# Mutating a minibinder against an actinomycete transcriptional regulator

The target is a transcriptional regulator from Actinomycetes.

Target sequence: MDATSETQHGRLQITEAECAMFQNAVELVGGKWNGAILLALGRGATRFTEIRAEVDGISARLLAARLRLLEGHALVVREVIASHPVQIRYTLSQSGSELVRVLIPLVPWGSRWGITADGR

Starting minibinder: SDNRPVTEEELKEYLRYLDILAEYYIKVDEGKATEADIKAGREAEAYLHNAPDSLYEAAMKVLAND

Here is the predicted structure of the unmutated complex.
Amino acid sequence: MDATSETQHGRLQITEAECAMFQNAVELVGGKWNGAILLALGRGATRFTEIRAEVDGISARLLAARLRLLEGHALVVREVIASHPVQIRYTLSQSGSELVRVLIPLVPWGSRWGITADGR
Amino acid sequence: SDNRPVTEEELKEYLRYLDILAEYYIKVDEGKATEADIKAGREAEAYLHNAPDSLYEAAMKVLAND
Repeated sequence: MDATSETQHGRLQITEAECAMFQNAVELVGGKWNGAILLALGRGATRFTEIRAEVDGISARLLAARLRLLEGHALVVREVIASHPVQIRYTLSQSGSELVRVLIPLVPWGSRWGITADGR
Repeated sequence: SDNRPVTEEELKEYLRYLDILAEYYIKVDEGKATEADIKAGREAEAYLHNAPDSLYEAAMKVLAND
């Protein structure tokens, strides 16, 4: 018999601020291409051309724009390596890595329910 | 009105710099970036870094709808 007397409805209730933050996160990851880019990085792509090759159909212009967006949200880190020749690498930040881990369950969920548009 | 939304000319310029930046990244990855490519890429990075948030947001809306 569970004797906890302080059971609240909190796990089913979220504050207005928490709802807004959830909606912001959903809109960010739900932006076209963003999830695919994050997954490409999570799978080890680090170069612009590698990421583009893994994100079917994305234009170079759009990828450049999306990487700047994700960098602006501190989900992706861009590193310029001052080698000769110069190299540019993209990696997930800690926040980006955590986001990808939160999103991974969508893979089997999409497969199970036959989601075929951009979710493969 | 003294507070204008993003103009069409500003948006076109932003998108052009994105193209320059993307070409620069491709050439860097392929080992084909010339000194001119690197200069143009650095200028594009600076322009895009300094662009106001409203211009960035307008550009993202256009690209999201395509």

All structures and binding outcomes described here are computed predictions, not measurements.

## 1. L15F+L48R

In the starting design, our parent, L15 on helix 1 rests against the target's R61, and L48 on helix 2 against its R68. With both mutations included, the variant is predicted to track the parent closely, and the parent stays.

F15 and R48 keep the same partners, while binder Y56 loses the target's L69. Two arginines side by side look unfavorable, but their long chains can still pack together, which may offset the repulsion. The two mutations could also mask each other's effects.

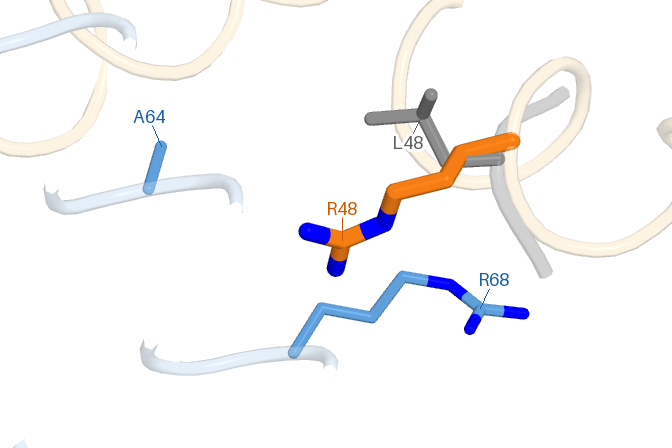
L48R beside target A64 and R68, with the old side chain in gray, the new one in orange and target residues in blue. Dashes in these pictures mark polar contacts in a single prediction; only those that persist from model to model count as bonds in the text.

## 2. D29E

Binder D29, on helix 1, sits against the target's R47, F48 and T49, hydrogen bonding to the backbone of the last two and to the T49 side chain. With glutamate here, the variant is predicted to bind less readily.

E29 makes the same contacts, but binder I26 loses the target's T49. Backbone partners leave little freedom in geometry, so the extra methylene probably fits only at some cost to the neighboring packing.

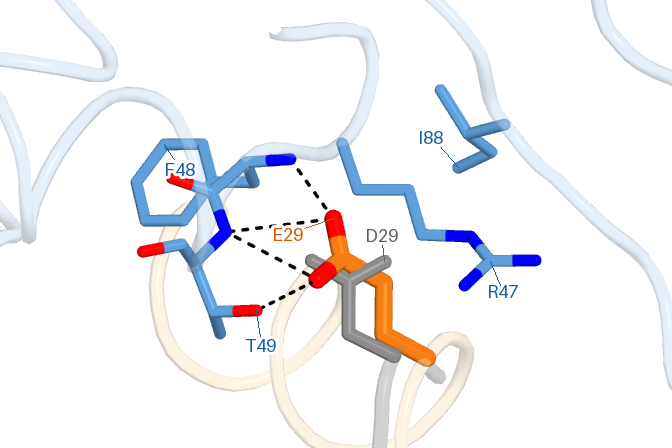
D29E with target R47, F48, T49 and I88.

## 3. L18A

L18, on binder helix 1, packs against the target's R61 and A65. As far as predicted binding goes, L18A is severely detrimental.

Alanine only grazes R61, and binder L48 comes away from the target's R68. The binder's terminal D66 picks up a hydrogen bond to target S59 and a salt bridge to R61, without rescuing the variant. Removing three carbons likely leaves a hollow in the middle of the interface.

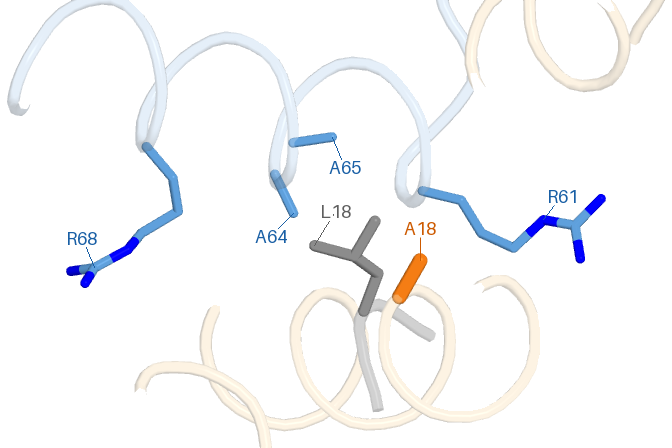
L18A with target R61, A64, A65 and R68.

## 4. D19I

Binder D19, on helix 1, both packs against the target's R61 and forms a salt bridge with it. The isoleucine variant is expected to underperform the parent.

I19 keeps the packing but cannot pair with the charge. Binder L15 also loses R61, while D29 gains a backbone hydrogen bond with target R47. My guess is that a small, β-branched side chain offers too little to make up for the lost ion pair.

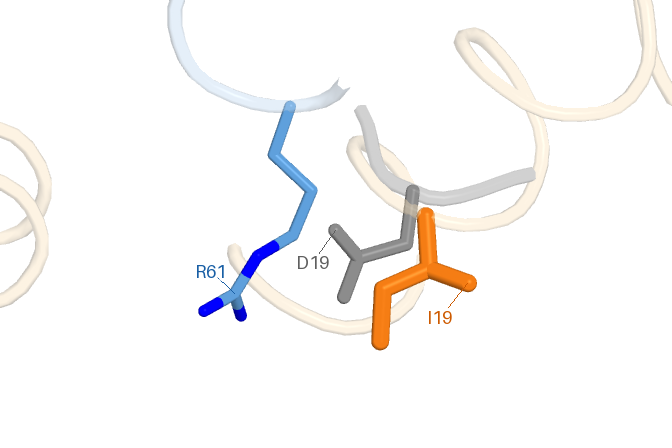
D19I beside target R61.

## 5. L18V

This variant puts valine in place of the leucine that spans the target's R61 and A65. It is modelled as binding less readily than the parent, though the loss is smaller than with alanine.

V18 holds R61 but no longer reaches A65, and binder L15 and L48 lose their arginine partners. The order of leucine, then valine, then alanine suggests that this site rewards nonpolar reach.

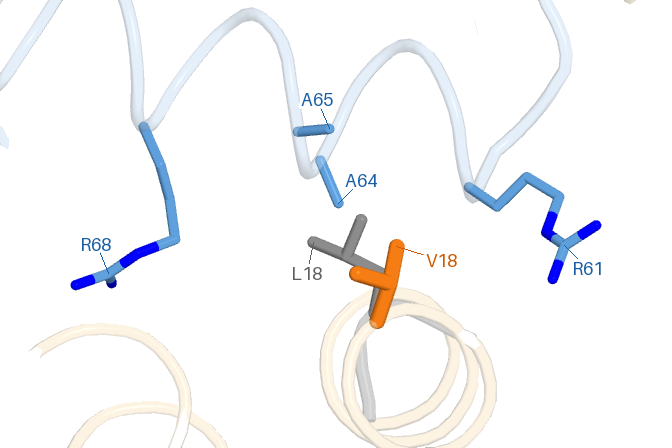
L18V with target R61, A64, A65 and R68.

## 6. A22K

A22, on binder helix 1, lies against the target's A60. For predicted binding, A22K is detrimental.

Lysine touches both A60 and R61, and binder I26 slips off target T49. Two alanines in contact imply a close approach, so a long side chain probably crowds the site. Its positive charge is also an awkward neighbor for R61.

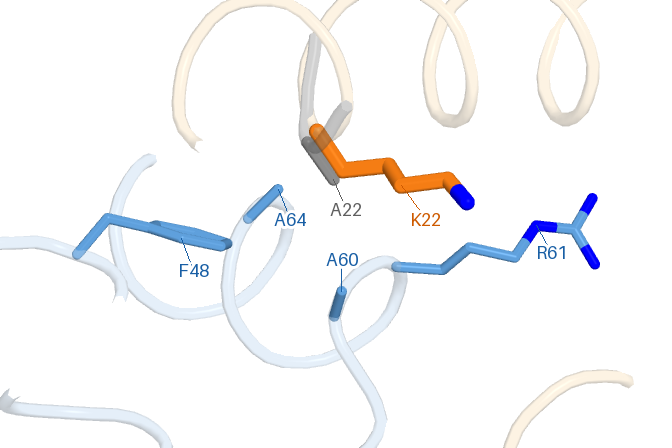
A22K with target F48, A60, R61 and A64.

## 7. D19W

Tryptophan replaces the aspartate paired with the target's R61. This variant is predicted to keep pace with the parent, and is not carried forward.

W19 packs on R61 without a salt bridge. Binder L15 loses that arginine, but A22 gains it and Y56 gains target A65. The ion pair therefore looks replaceable: a broad indole can lie along an arginine, and may compensate where isoleucine could not.

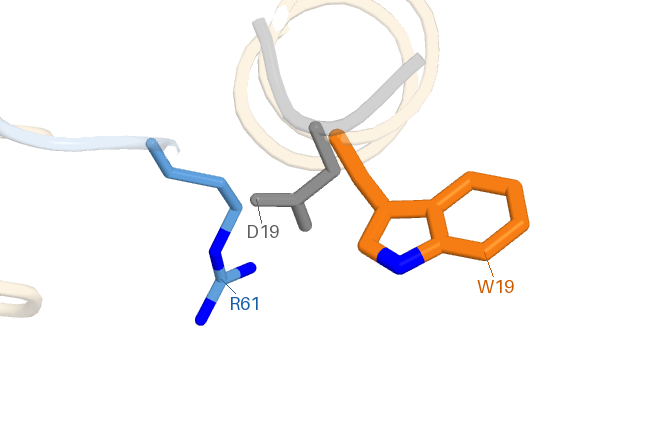
D19W beside target R61.

## 8. M60V

M60, on binder helix 3, contacts the target's A65. With valine there, the variant is expected to bind as before, so methionine stays.

V60 touches target L62 instead, binder Y56 takes over A65, and L15 loses R61. The methionine's packing appears easy to replace.

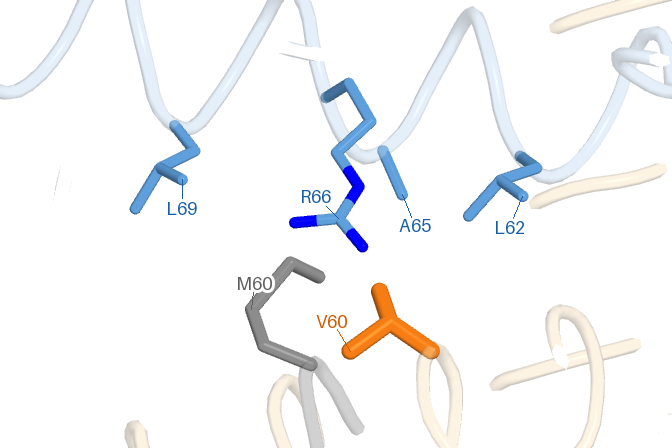
M60V with target L62, A65, R66 and L69.

## 9. L15W+A22D

Both mutations fall on binder helix 1, where L15 meets the target's R61 and A22 its A60. Together they are strongly detrimental to predicted binding.

The variant cannot be placed on the target with any confidence, so there are no contacts to interpret. A carboxylate in the tight space at position 22 is a reasonable suspect, given the lysine result, but the bulk of W15 may matter too.

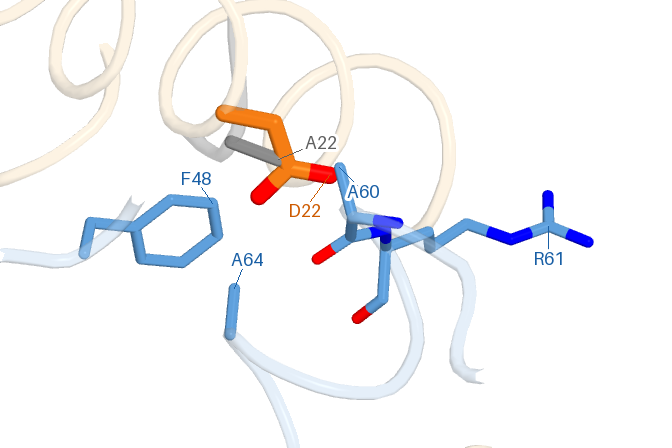
A22D with target F48, A60, R61 and A64.

## 10. Y24I+Y25W

These neighboring helix 1 tyrosines both pack on I88, in a strand of the target, and Y25 also reaches target F48. With the pair mutated, the variant is predicted to fall short of the parent.

I24 makes no persistent contact. W25 keeps both partners and adds a hydrogen bond to target Y90, while binder V28 loses target V86 and Y56 loses L69. Either too little reach at 24 or too much bulk at 25 could be responsible.

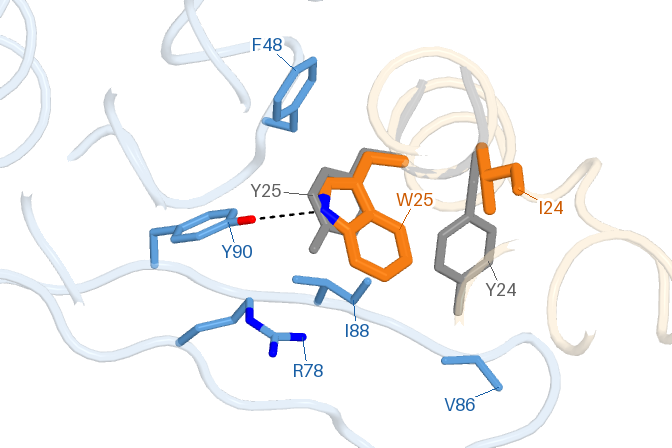
Y24I+Y25W with target F48, R78, V86, I88 and Y90.

## 11. Y24W

Here only the binder's Y24, which leans on target I88, is changed. The variant is modelled as binding about as readily as the parent, which is retained.

W24 packs on I88 just as tyrosine does. An aromatic face seems sufficient, with no evident need for the hydroxyl and no reward for a larger ring.

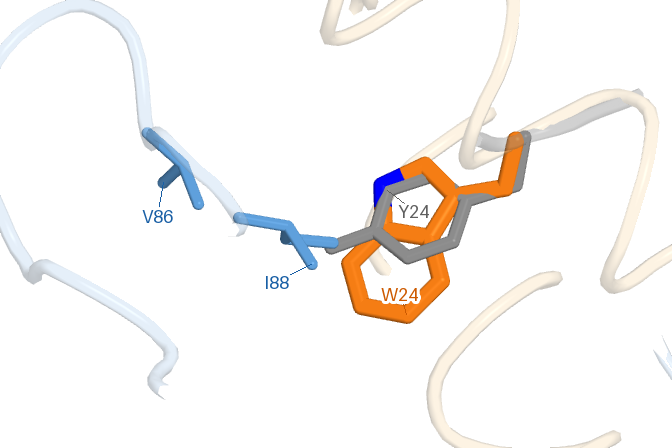
Y24W with target V86 and I88.

## 12. E45I+L63W

E45, on binder helix 2, forms a salt bridge with the target's R78, and L63, on helix 3, packs against its R61 and L62. In predicted binding, the combination is detrimental.

I45 hardly contacts R78. W63 keeps the leucine's partners and extends to target A65, which binder M60 loses. Binder Y25 gains target R78 and Y90, including a hydrogen bond to the latter. The missing salt bridge and crowding by the indole are both plausible causes, and this variant cannot separate them.

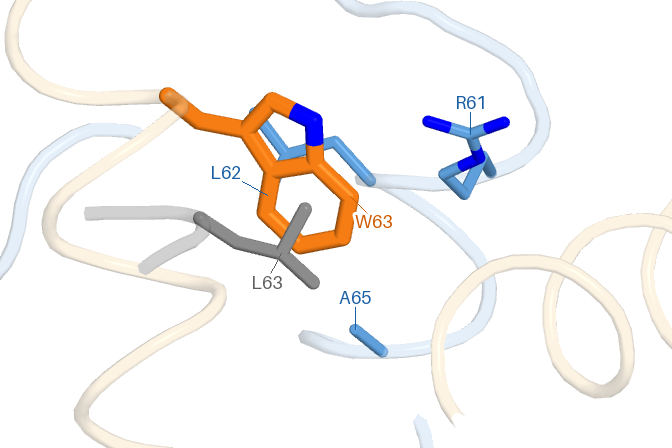
L63W with target R61, L62 and A65.

## 13. A22H+L63H

Histidines replace binder A22, which faces the target's A60, and L63, which covers its R61 and L62. This variant is expected to underperform the parent by a wide margin.

H22 touches target F48, A60 and R61, and H63 keeps the leucine's partners. Binder Y56 gains target A65, but L48 loses R68. Every enlargement of position 22 has now come with a predicted loss, which points to crowding, although a polar ring against L62 could contribute.

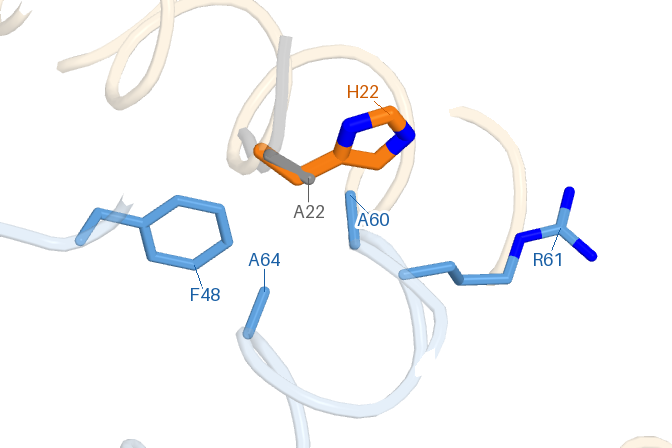
A22H with target F48, A60, R61 and A64.

## 14. Y25L

Binder Y25 packs against the target's F48 and I88. With leucine in its place, the variant is predicted to bind more readily, and it becomes the new parent.

L25 has the same two partners, so the contacts alone do not explain the gain. A compact aliphatic side chain may simply settle into this hydrophobic patch better, with no hydroxyl to accommodate.

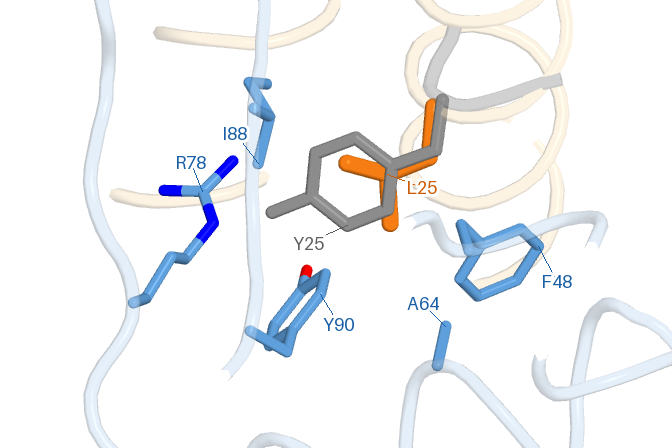
Y25L with target F48, A64, R78, I88 and Y90.

## 15. Y24F+M60E

In the Y25L parent, Y24 rests on the target's I88 and M60 on its A65. As far as predicted binding goes, this pair is beneficial, and both mutations are carried into the new parent.

F24 stays on I88, while E60 trades A65 for a salt bridge with target R66. Binder L48 and D66 gain backbone hydrogen bonds with target R68 and K32, respectively, whereas L21 loses A64 and Y56 loses L69. The new ion pair is an appealing explanation on so basic a surface, but neither mutation is tested alone.

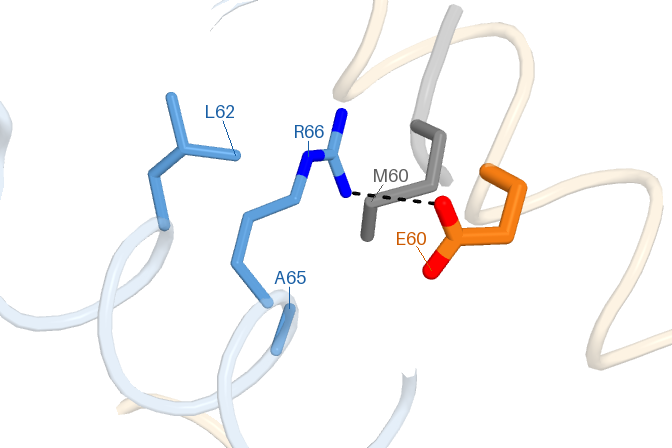
M60E with target L62, A65 and R66.

## 16. E45D

This mutation shortens the binder glutamate that pairs with the target's R78. The variant is predicted to stay level with the parent, so E45 remains.

D45 forms salt bridges with both R78 and R68 of the target, but binder L48 loses its backbone hydrogen bond with R68. The two changes may roughly cancel, and either acid seems to serve here.

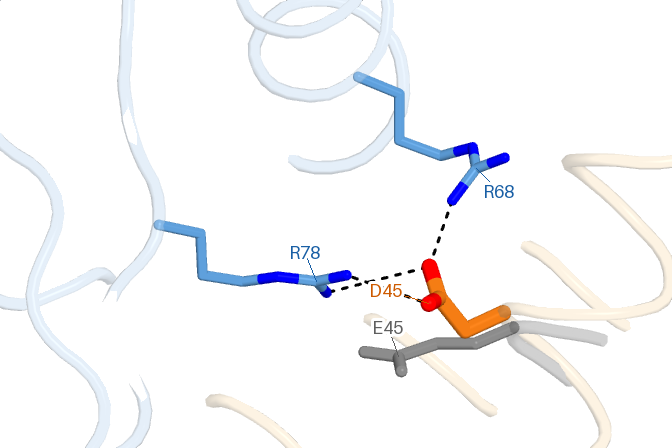
E45D with target R68 and R78.

## 17. D29Q+L48D

In the parent, D29 touches the target's R47 and hydrogen bonds to its F48 and T49, while L48 packs on R68 and makes a backbone hydrogen bond with it. The double mutant is modelled as binding far less readily.

Those contacts all survive, and D48 even adds a salt bridge to R68. Binder L21 and Y56 gain packing, though D66 loses its hydrogen bond with target K32. The contacts give little hint of so large a drop. Glutamine's length and lack of charge, or the loss of leucine's nonpolar bulk, could each be at fault.

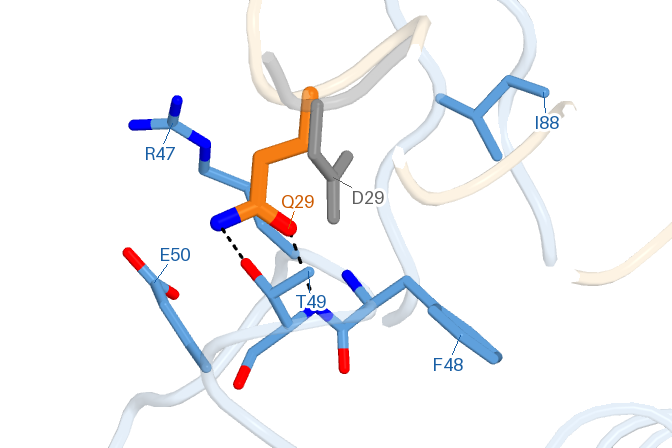
D29Q with target R47, F48, T49, E50 and I88.

## 18. L48E

This time the leucine against the target's R68 is changed on its own. L48E is sharply detrimental to predicted binding.

Despite its complementary charge, E48 scarcely touches R68, and the backbone hydrogen bond is gone. Binder D66 again loses target K32, while L21 regains A64 and Y56 regains L69. Since arginine was tolerated here alongside L15F, the position seems to depend more on packing along R68 than on opposing its charge.

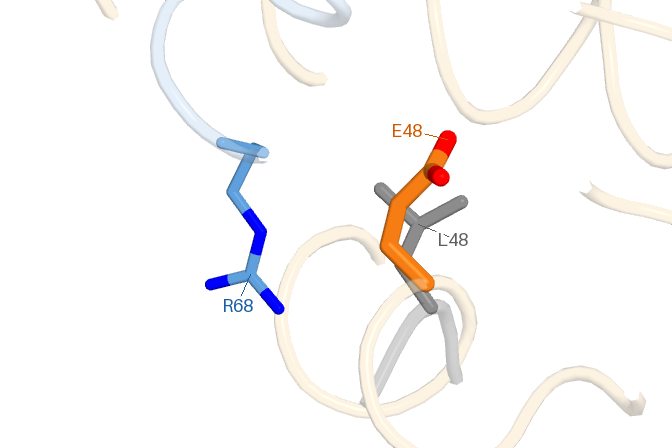
L48E beside target R68.

## The resulting design

The best design is the one from variant 15, carrying Y24F+Y25L+M60E. It is predicted to bind far better than the starting design, with a confidently modelled interface.

Final sequence: SDNRPVTEEELKEYLRYLDILAEFLIKVDEGKATEADIKAGREAEAYLHNAPDSLYEAAEKVLAND

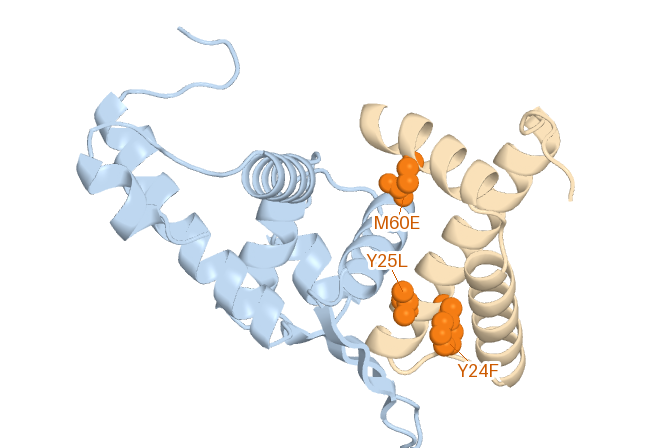
The final complex, with the target in pale blue, the binder in pale orange and the side chains that differ from the start as orange spheres.

## What this target wants from a binder

The predictions favor an interface carried mainly by binder helix 1. They favor leucine at 18, reaching the target's R61 and A65, and alanine at 22, close against its A60. For the target's hydrophobic patch, they favor leucine at 25 on F48 and I88, and an aromatic ring at 24 on I88. At 29, aspartate is preferred for hydrogen bonding to target F48 and T49.

On the other helices, leucine at 48 suits the target's R68, and leucine remains the safest choice at 63, though its replacements were only tried in pairs. Acids fit at binder 19, 45 and 60, facing target R61, R78 and R66, respectively. These sites allow some latitude, since tryptophan at 19, aspartate at 45 and valine at 60 each leave predicted binding about unchanged.

The predictions argue against shrinking position 18, enlarging 22, lengthening 29, or placing isoleucine at 19 or an acid at 48. Although the target's surface is rich in arginine, some of those arginines appear to serve as packing surfaces, so a nearby positive charge is not enough reason to give up a well-seated leucine.